The target is UPF0336 protein TWT_721 from Tropheryma whipplei, and the chain shown may be one domain of it.

Target sequence: MTQKVEFPPRHVTEEKLMEFARAVHTQNKIYHSTAAATSSGYPGLVAVPTFGAVWVGQILEYIISSDLNIDYSHIVHGEQHFLYKRPIFAGDILRPILRIKRDRAFGNARQIVLEVTLLSEGSNDDVLVMTITLIVRGKA

The site combines an N-terminal stretch (Gln3 to Pro8), a helix (Gly57 to Ser65) and the loop that follows (Ser66 to Tyr72). The binder is a nanobody, numbered sequentially rather than by an antibody scheme.

Starting parent sequence: EVQLVESGGGLVQPGRSLTLSCAASGFSVSDYTMGWYRQAPGKQRELVAAIGKSFEVYADSVKGRFTISRDNAKNSIYLQMNSLRPEDTALYYCAAKKLRELKRYWGQGTQVTVSS

Modelled complex:
Amino acid sequence: MTQKVEFPPRHVTEEKLMEFARAVHTQNKIYHSTAAATSSGYPGLVAVPTFGAVWVGQILEYIISSDLNIDYSHIVHGEQHFLYKRPIFAGDILRPILRIKRDRAFGNARQIVLEVTLLSEGSNDDVLVMTITLIVRGKA
Amino acid sequence: EVQLVESGGGLVQPGRSLTLSCAASGFSVSDYTMGWYRQAPGKQRELVAAIGKSFEVYADSVKGRFTISRDNAKNSIYLQMNSLRPEDTALYYCAAKKLRELKRYWGQGTQVTVSS
Repeated sequence: MTQKVEFPPRHVTEEKLMEFARAVHTQNKIYHSTAAATSSGYPGLVAVPTFGAVWVGQILEYIISSDLNIDYSHIVHGEQHFLYKRPIFAGDILRPILRIKRDRAFGNARQIVLEVTLLSEGSNDDVLVMTITLIVRGKA
Repeated sequence: EVQLVESGGGLVQPGRSLTLSCAASGFSVSDYTMGWYRQAPGKQRELVAAIGKSFEVYADSVKGRFTISRDNAKNSIYLQMNSLRPEDTALYYCAAKKLRELKRYWGQGTQVTVSS
């Protein structure tokens, strides 16, 4: 598959950023306080570096539901890599673009590599590039 | 027994609109990934739009023109098709898939023909 899949944009709110920061137990105030973030030179409240994970669930739900014929019960491994072009801030409106970069067999396993790019709505600048690698055992 | 029944197809002029409906029985549309596919003569069936618990997706060729929606009370999904083009002419199928299962269920299809 070489075609891209586009997901609707999501608004990044202060409330969501703070909720995520509490859930991952980060202590740096730039993730919890807009005032702290602006005092540190950022344009607003800053997402923790792992915040891209909030998109991974919808991407995986789509992929498992798609025509790729992935048996959910046979997924034995998943990795995620995040490459930030810039930090995510409160007020961002981010639109995910999914591409399947690799889908190949290795013996009794299948490797699927997904690239998900979060674009800033309006400007279409890349904000975050996520690479998600799945290993699926056994052919259906 | 899972059943999907499409309706709302027809012959329309380019630039006009249609709404397709798919009534589901035997399951709740809120528990399944629901989708619209289309197949033009001599071509492979392609995804048009899909809606899951956490996502909505559209084929590039229909983005901005088509909208998928779900009505849990009527156990139905819809495809609002605006600014129709001749290349949208196809047999449109409703589809349903439970996340943990490989099997996909299909309706009989409803024909959309866009011609001047």

Every structure and binding effect described here is computed, not measured.

## Mutant 1

Q: Do Y58E and K97S together improve or worsen binding?

A: They worsen predicted binding. In CDR3, Lys97 hydrogen-bonds to the backbone of target Ile64 and rests against Ser65, whereas serine hardly reaches either. The nanobody shifts, and its Thr33 and Tyr37 lose their hydrogen bonds to target Ser65 and Asp67. CDR2 position 58 makes no steady contact before or after, so K97S is the likelier cause.

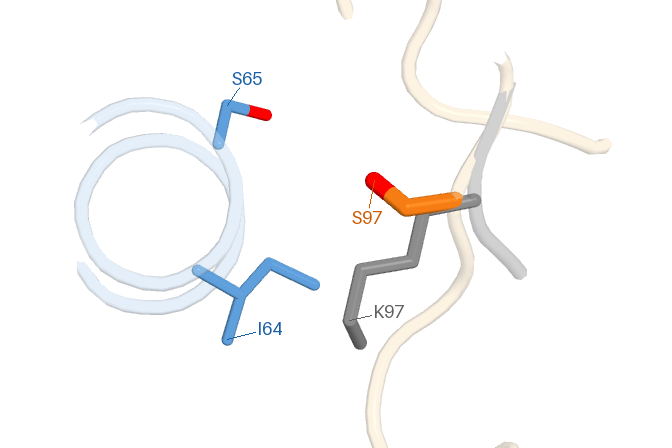
K97S beside target Ile64 and Ser65, with the old binder laid onto the new pose, the old side chain gray, the new one orange and target residues blue. These views use one predicted model apiece and draw its polar contacts as dashes; some don't hold up in repeat predictions, and the text doesn't count them.

## Mutant 2

Q: T33L: good idea or bad idea for binding?

A: Bad idea; predicted binding drops sharply. Thr33 in CDR1 sits against target Ser65 and hydrogen-bonds to it. With leucine, the nanobody cannot be placed reliably. A larger side chain with no hydroxyl probably fits this polar spot poorly.

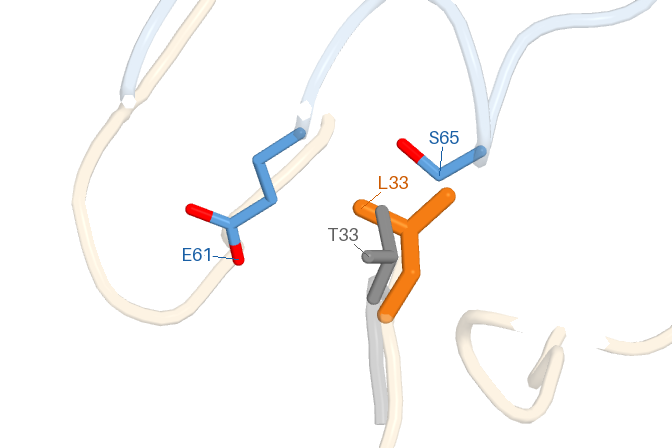
T33L near target Glu61 and Ser65.

## Mutant 3

Q: Suppose K97N and L99N are swapped in. Is that an upgrade?

A: No, a predicted downgrade. Asn97 bonds to the backbone of target Ser65 instead of Ile64. Leu99, also in CDR3, lies against target Glu61 and Ile64, but Asn99 only grazes Ile64. Binder Thr33 and Tyr37 again lose their hydrogen bonds. Shorter reach and lost nonpolar packing may both contribute.

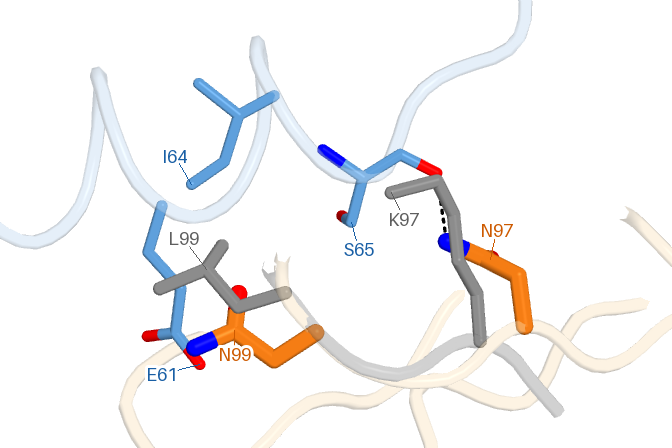
K97N and L99N with target Glu61, Ile64 and Ser65.

## Mutant 4

Q: Do S54V and L99V strengthen or weaken binding?

A: They are expected to weaken it. In CDR2, Val54 keeps serine's backbone hydrogen bond to target Glu61, but loses the side-chain bond to Glu61 and the backbone bond to Gln58. Val99 retains leucine's partners, while binder Phe55 leaves target Phe7. The missing hydroxyl is a plausible cost, though it is not tested alone.

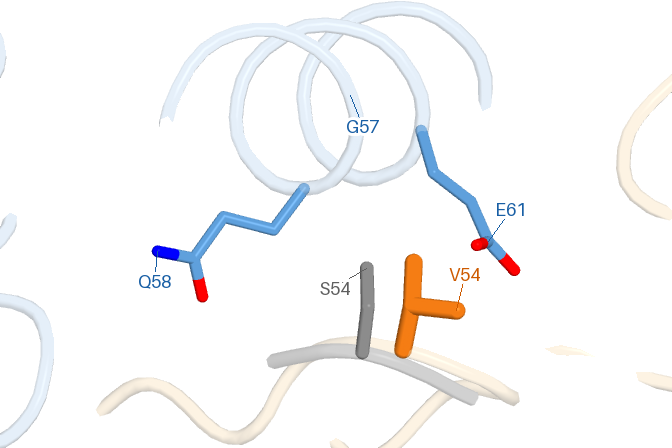
S54V beside target Gly57, Gln58 and Glu61.

## Mutant 5

Q: Is E56I a good or bad idea for binding?

A: A good one; predicted affinity rises slightly. Glu56 in CDR2 rests on target Pro8, while isoleucine only brushes Phe7 and Pro8. The contacts do not explain the gain, though removing a charge beside nonpolar residues may help. This mutant becomes the parent sequence.

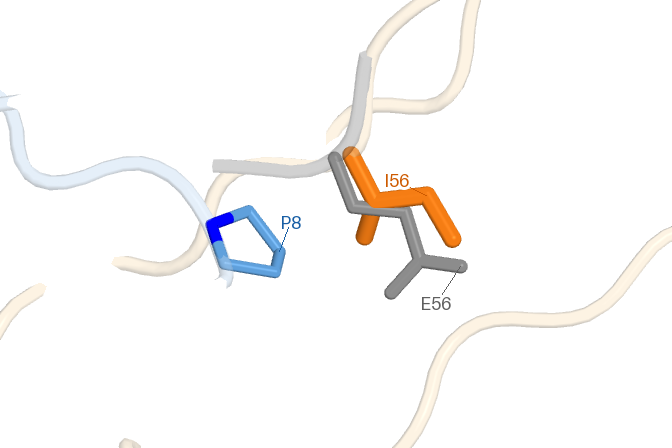
E56I next to target Pro8.

## Mutant 6

Q: Would swapping in T33Q and V57L be an upgrade?

A: No, a large computed downgrade. In the parent sequence, Thr33 bonds to target Ser65, and CDR2 Val57 nestles among target Val5, Phe7 and Tyr62. The mutant yields no trustworthy bound arrangement. Both replacements are larger, so crowding at either position is possible.

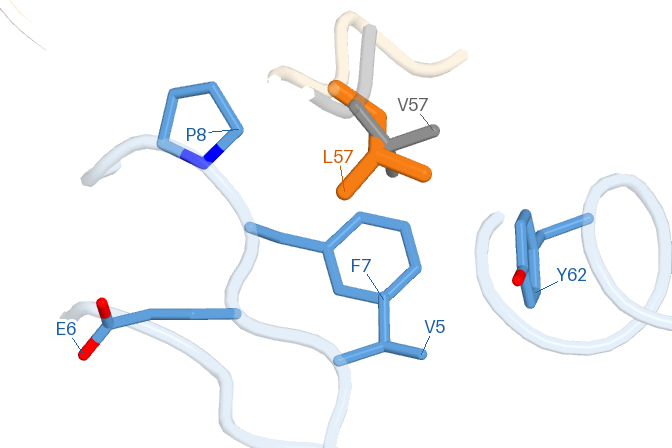
V57L among target Val5, Glu6, Phe7, Pro8 and Tyr62.

## Mutant 7

Q: Do S54L and L99D improve or worsen binding?

A: They worsen it greatly, by prediction. Leu54 touches target Gly57, Gln58 and Glu61 but lacks serine's side-chain hydrogen bond. Asp99 gives up leucine's packing and only skims target Ile64 and Tyr72. Binder Thr33 and Tyr37 also lose hydrogen bonds. A carboxylate is probably unwelcome near the target's nonpolar Ile64 and acidic Glu61.

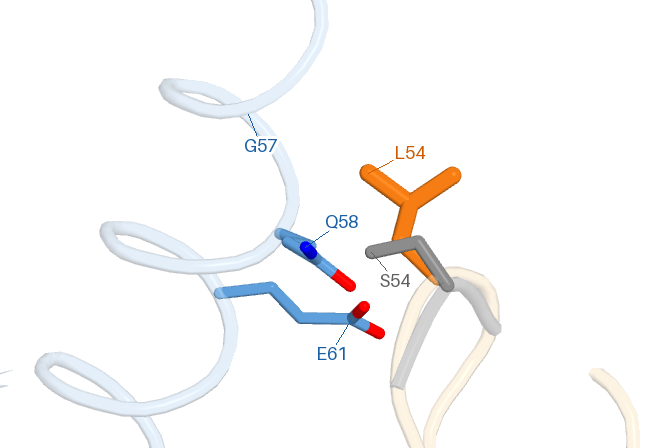
S54L with target Gly57, Gln58 and Glu61.

## Mutant 8

Q: S54H with I56L: good idea or bad idea?

A: Bad idea; modelled binding drops. His54 keeps both hydrogen bonds to target Glu61 but loses the backbone bond to Gln58, and Leu56 settles onto target Pro8. Binder Lys63 also comes near the similarly charged target Arg95. Histidine's bulk may matter, but the contacts give no clear cause.

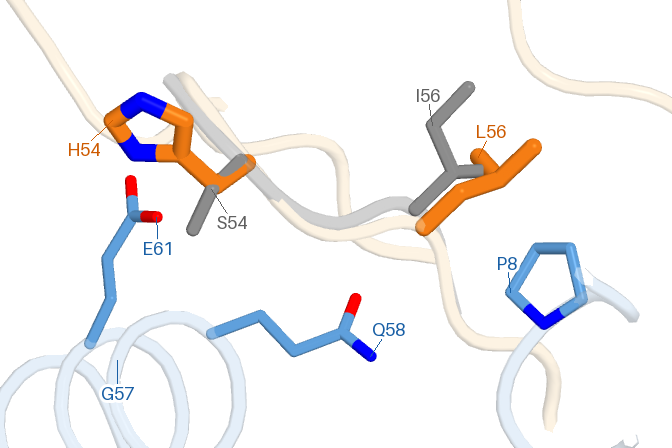
S54H and I56L near target Pro8, Gly57, Gln58 and Glu61.

## Mutant 9

Q: Suppose K97H is the only substitution. Is that an upgrade?

A: No, a predicted downgrade. His97 still touches target Ile64 and Ser65, but bonds to the backbone of Glu61 rather than Ile64. The nanobody shifts, and its Thr33 and Tyr37 switch hydrogen-bond partners. Lysine's long, flexible, positive side chain probably suits the backbone carbonyls exposed at the end of the helix.

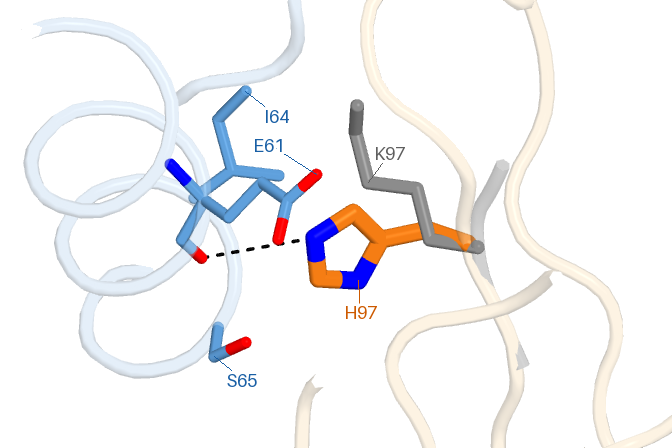
K97H with target Glu61, Ile64 and Ser65, the old binder overlaid on the new pose.

## Mutant 10

Q: Do K53D and R104M improve or worsen binding?

A: They improve predicted binding. In CDR3, Arg104 bonds to the backbone of target Ser65 and Ser66 and forms a salt bridge with Asp67. Met104 instead lies against Ser66 and Asp67, and the binder's framework Arg45 takes over the bridge. Binder Leu47 gains contacts with target Gln3 and Val5.

In CDR2, Asp53 keeps lysine's backbone bond to target Glu61, despite bringing like charges together. The added framework contacts may explain the gain, but neither substitution can take sole credit. Both enter the parent sequence.

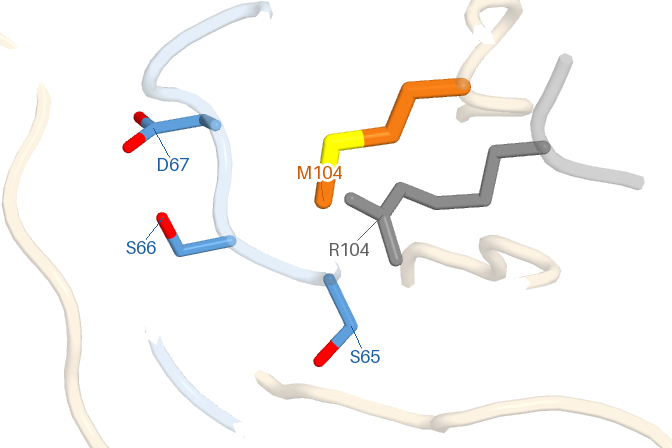
R104M beside target Ser65, Ser66 and Asp67.

## Mutant 11

Q: A50W plus K97L: good or bad for binding?

A: Bad; expected affinity falls steeply. Ala50 in CDR2 only just reaches target Tyr62, and tryptophan needs far more room. Leu97 cannot make lysine's side-chain bond to the backbone of target Ile64. No dependable complex emerges, so either explanation remains an inference.

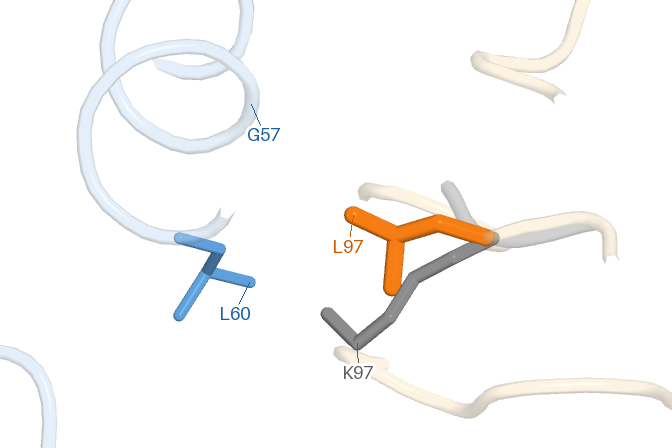
K97L with target Gly57 and Leu60, the old binder overlaid on the new pose.

## Mutant 12

Q: If F55L and K97Y are swapped in, is that an upgrade?

A: No, a severe predicted downgrade. Phe55 in CDR2 lies against target Phe7, Glu61 and Tyr62, while Lys97 holds the end of the target helix. The mutant's placement is too uncertain to read contacts from. Losing the aromatic packing, the lysine or both may be responsible.

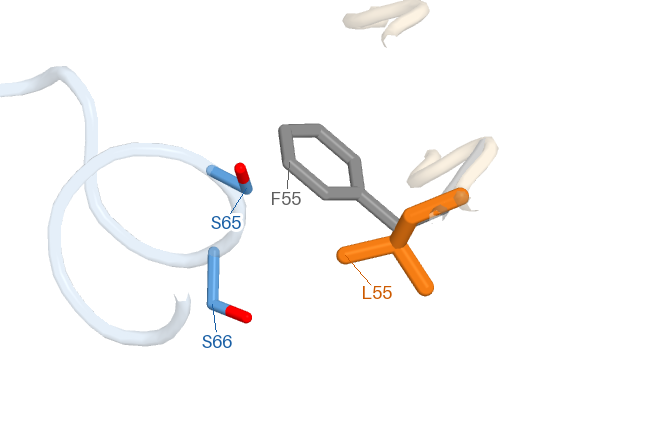
F55L with target Ser65 and Ser66, the old binder overlaid on the new pose.

## Mutant 13

Q: Does M104Y improve or worsen binding?

A: It worsens computed binding considerably. Tyrosine touches target Ser66 and Asp67 as methionine does, but Asp67 loses its salt bridge with binder Arg45 and its packing with binder Trp106. The rigid ring probably disturbs neighbors that flexible methionine accommodates.

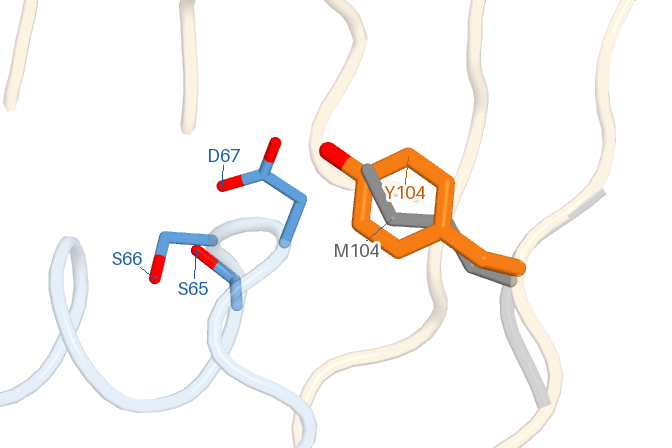
M104Y near target Ser65, Ser66 and Asp67.

## Mutant 14

Q: S54T with V57A: good idea or bad idea?

A: Good idea; predicted affinity edges up. Thr54 keeps both of serine's hydrogen bonds to target Glu61 and adds packing against it. Val57 touches target Val5, Glu6, Phe7 and Tyr62, whereas Ala57 keeps only Phe7, but binder Ala50 now rests on Tyr62. Either substitution could supply the small gain, and both join the parent sequence.

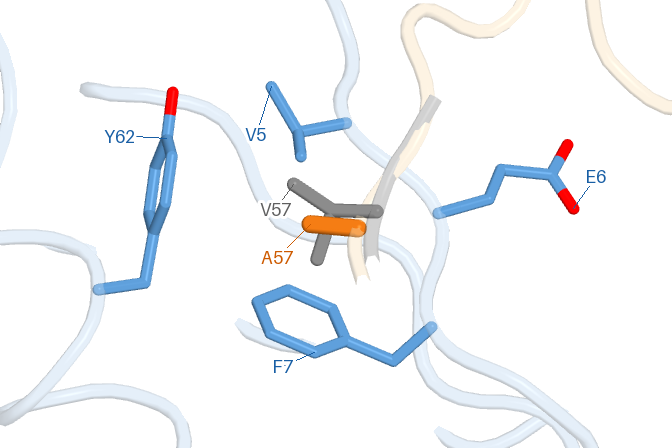
V57A among target Val5, Glu6, Phe7 and Tyr62.

## Mutant 15

Q: Suppose M104S is swapped in. Is that an upgrade?

A: No, a large predicted downgrade. Methionine's packing against target Ser66 and Asp67 disappears, and serine makes no steady contact. Binder Tyr37, Ala50 and Leu102 also lose interactions with target Asp67, Tyr62 and Asn69, respectively. Serine is probably too short to support this edge of the interface.

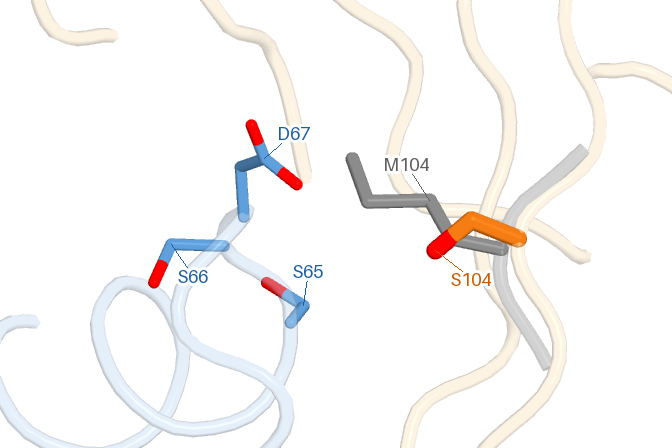
M104S beside target Ser65, Ser66 and Asp67.

## What this target wants

The best design is mutant 14, which carries K53D, S54T, E56I, V57A and R104M. It is predicted to bind far better than the start, with a confidently modelled interface.

Best sequence: EVQLVESGGGLVQPGRSLTLSCAASGFSVSDYTMGWYRQAPGKQRELVAAIGDTFIAYADSVKGRFTISRDNAKNSIYLQMNSLRPEDTALYYCAAKKLRELKMYWGQGTQVTVSS

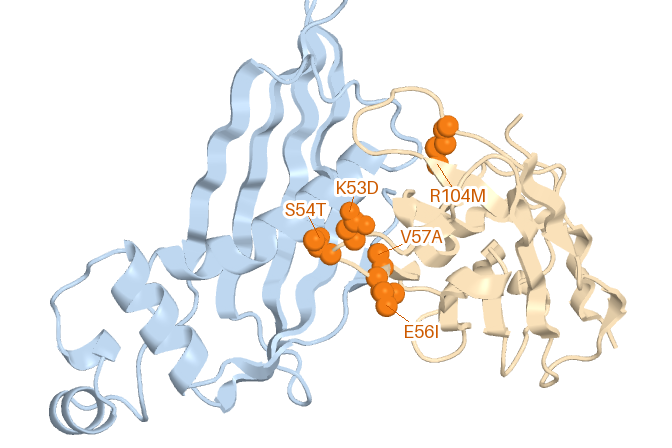
The whole final complex, with the target pale blue, the binder pale orange and side chains that differ from the start as orange spheres.

Along the target helix, the predictions favor a small hydroxyl-bearing Thr33 against Ser65, and Lys97 reaching the backbone of Ile64. Every mutant replacing either binder residue fares worse. Evidence from paired substitutions, which is less direct, favors threonine or serine at binder position 54 for target Glu61, leucine at 99 for target Ile64, and phenylalanine at 55 for target Phe7 and Tyr62.

At the target loop, the predictions favor flexible, nonpolar Met104, with binder Tyr37, Arg45 and Trp106 gathered around target Asp67. Near the target's N-terminal stretch, they lean toward isoleucine at binder position 56 and small residues at 50 and 57, while binder Tyr58 and Asp60 pair backbones with target Glu6 and Lys4.

The predictions argue against larger side chains at binder position 33, replacing Lys97, and either an aromatic ring or a very short side chain at 104. More tentatively, they disfavor bulk at 50 or 54 and polar or acidic residues at 99.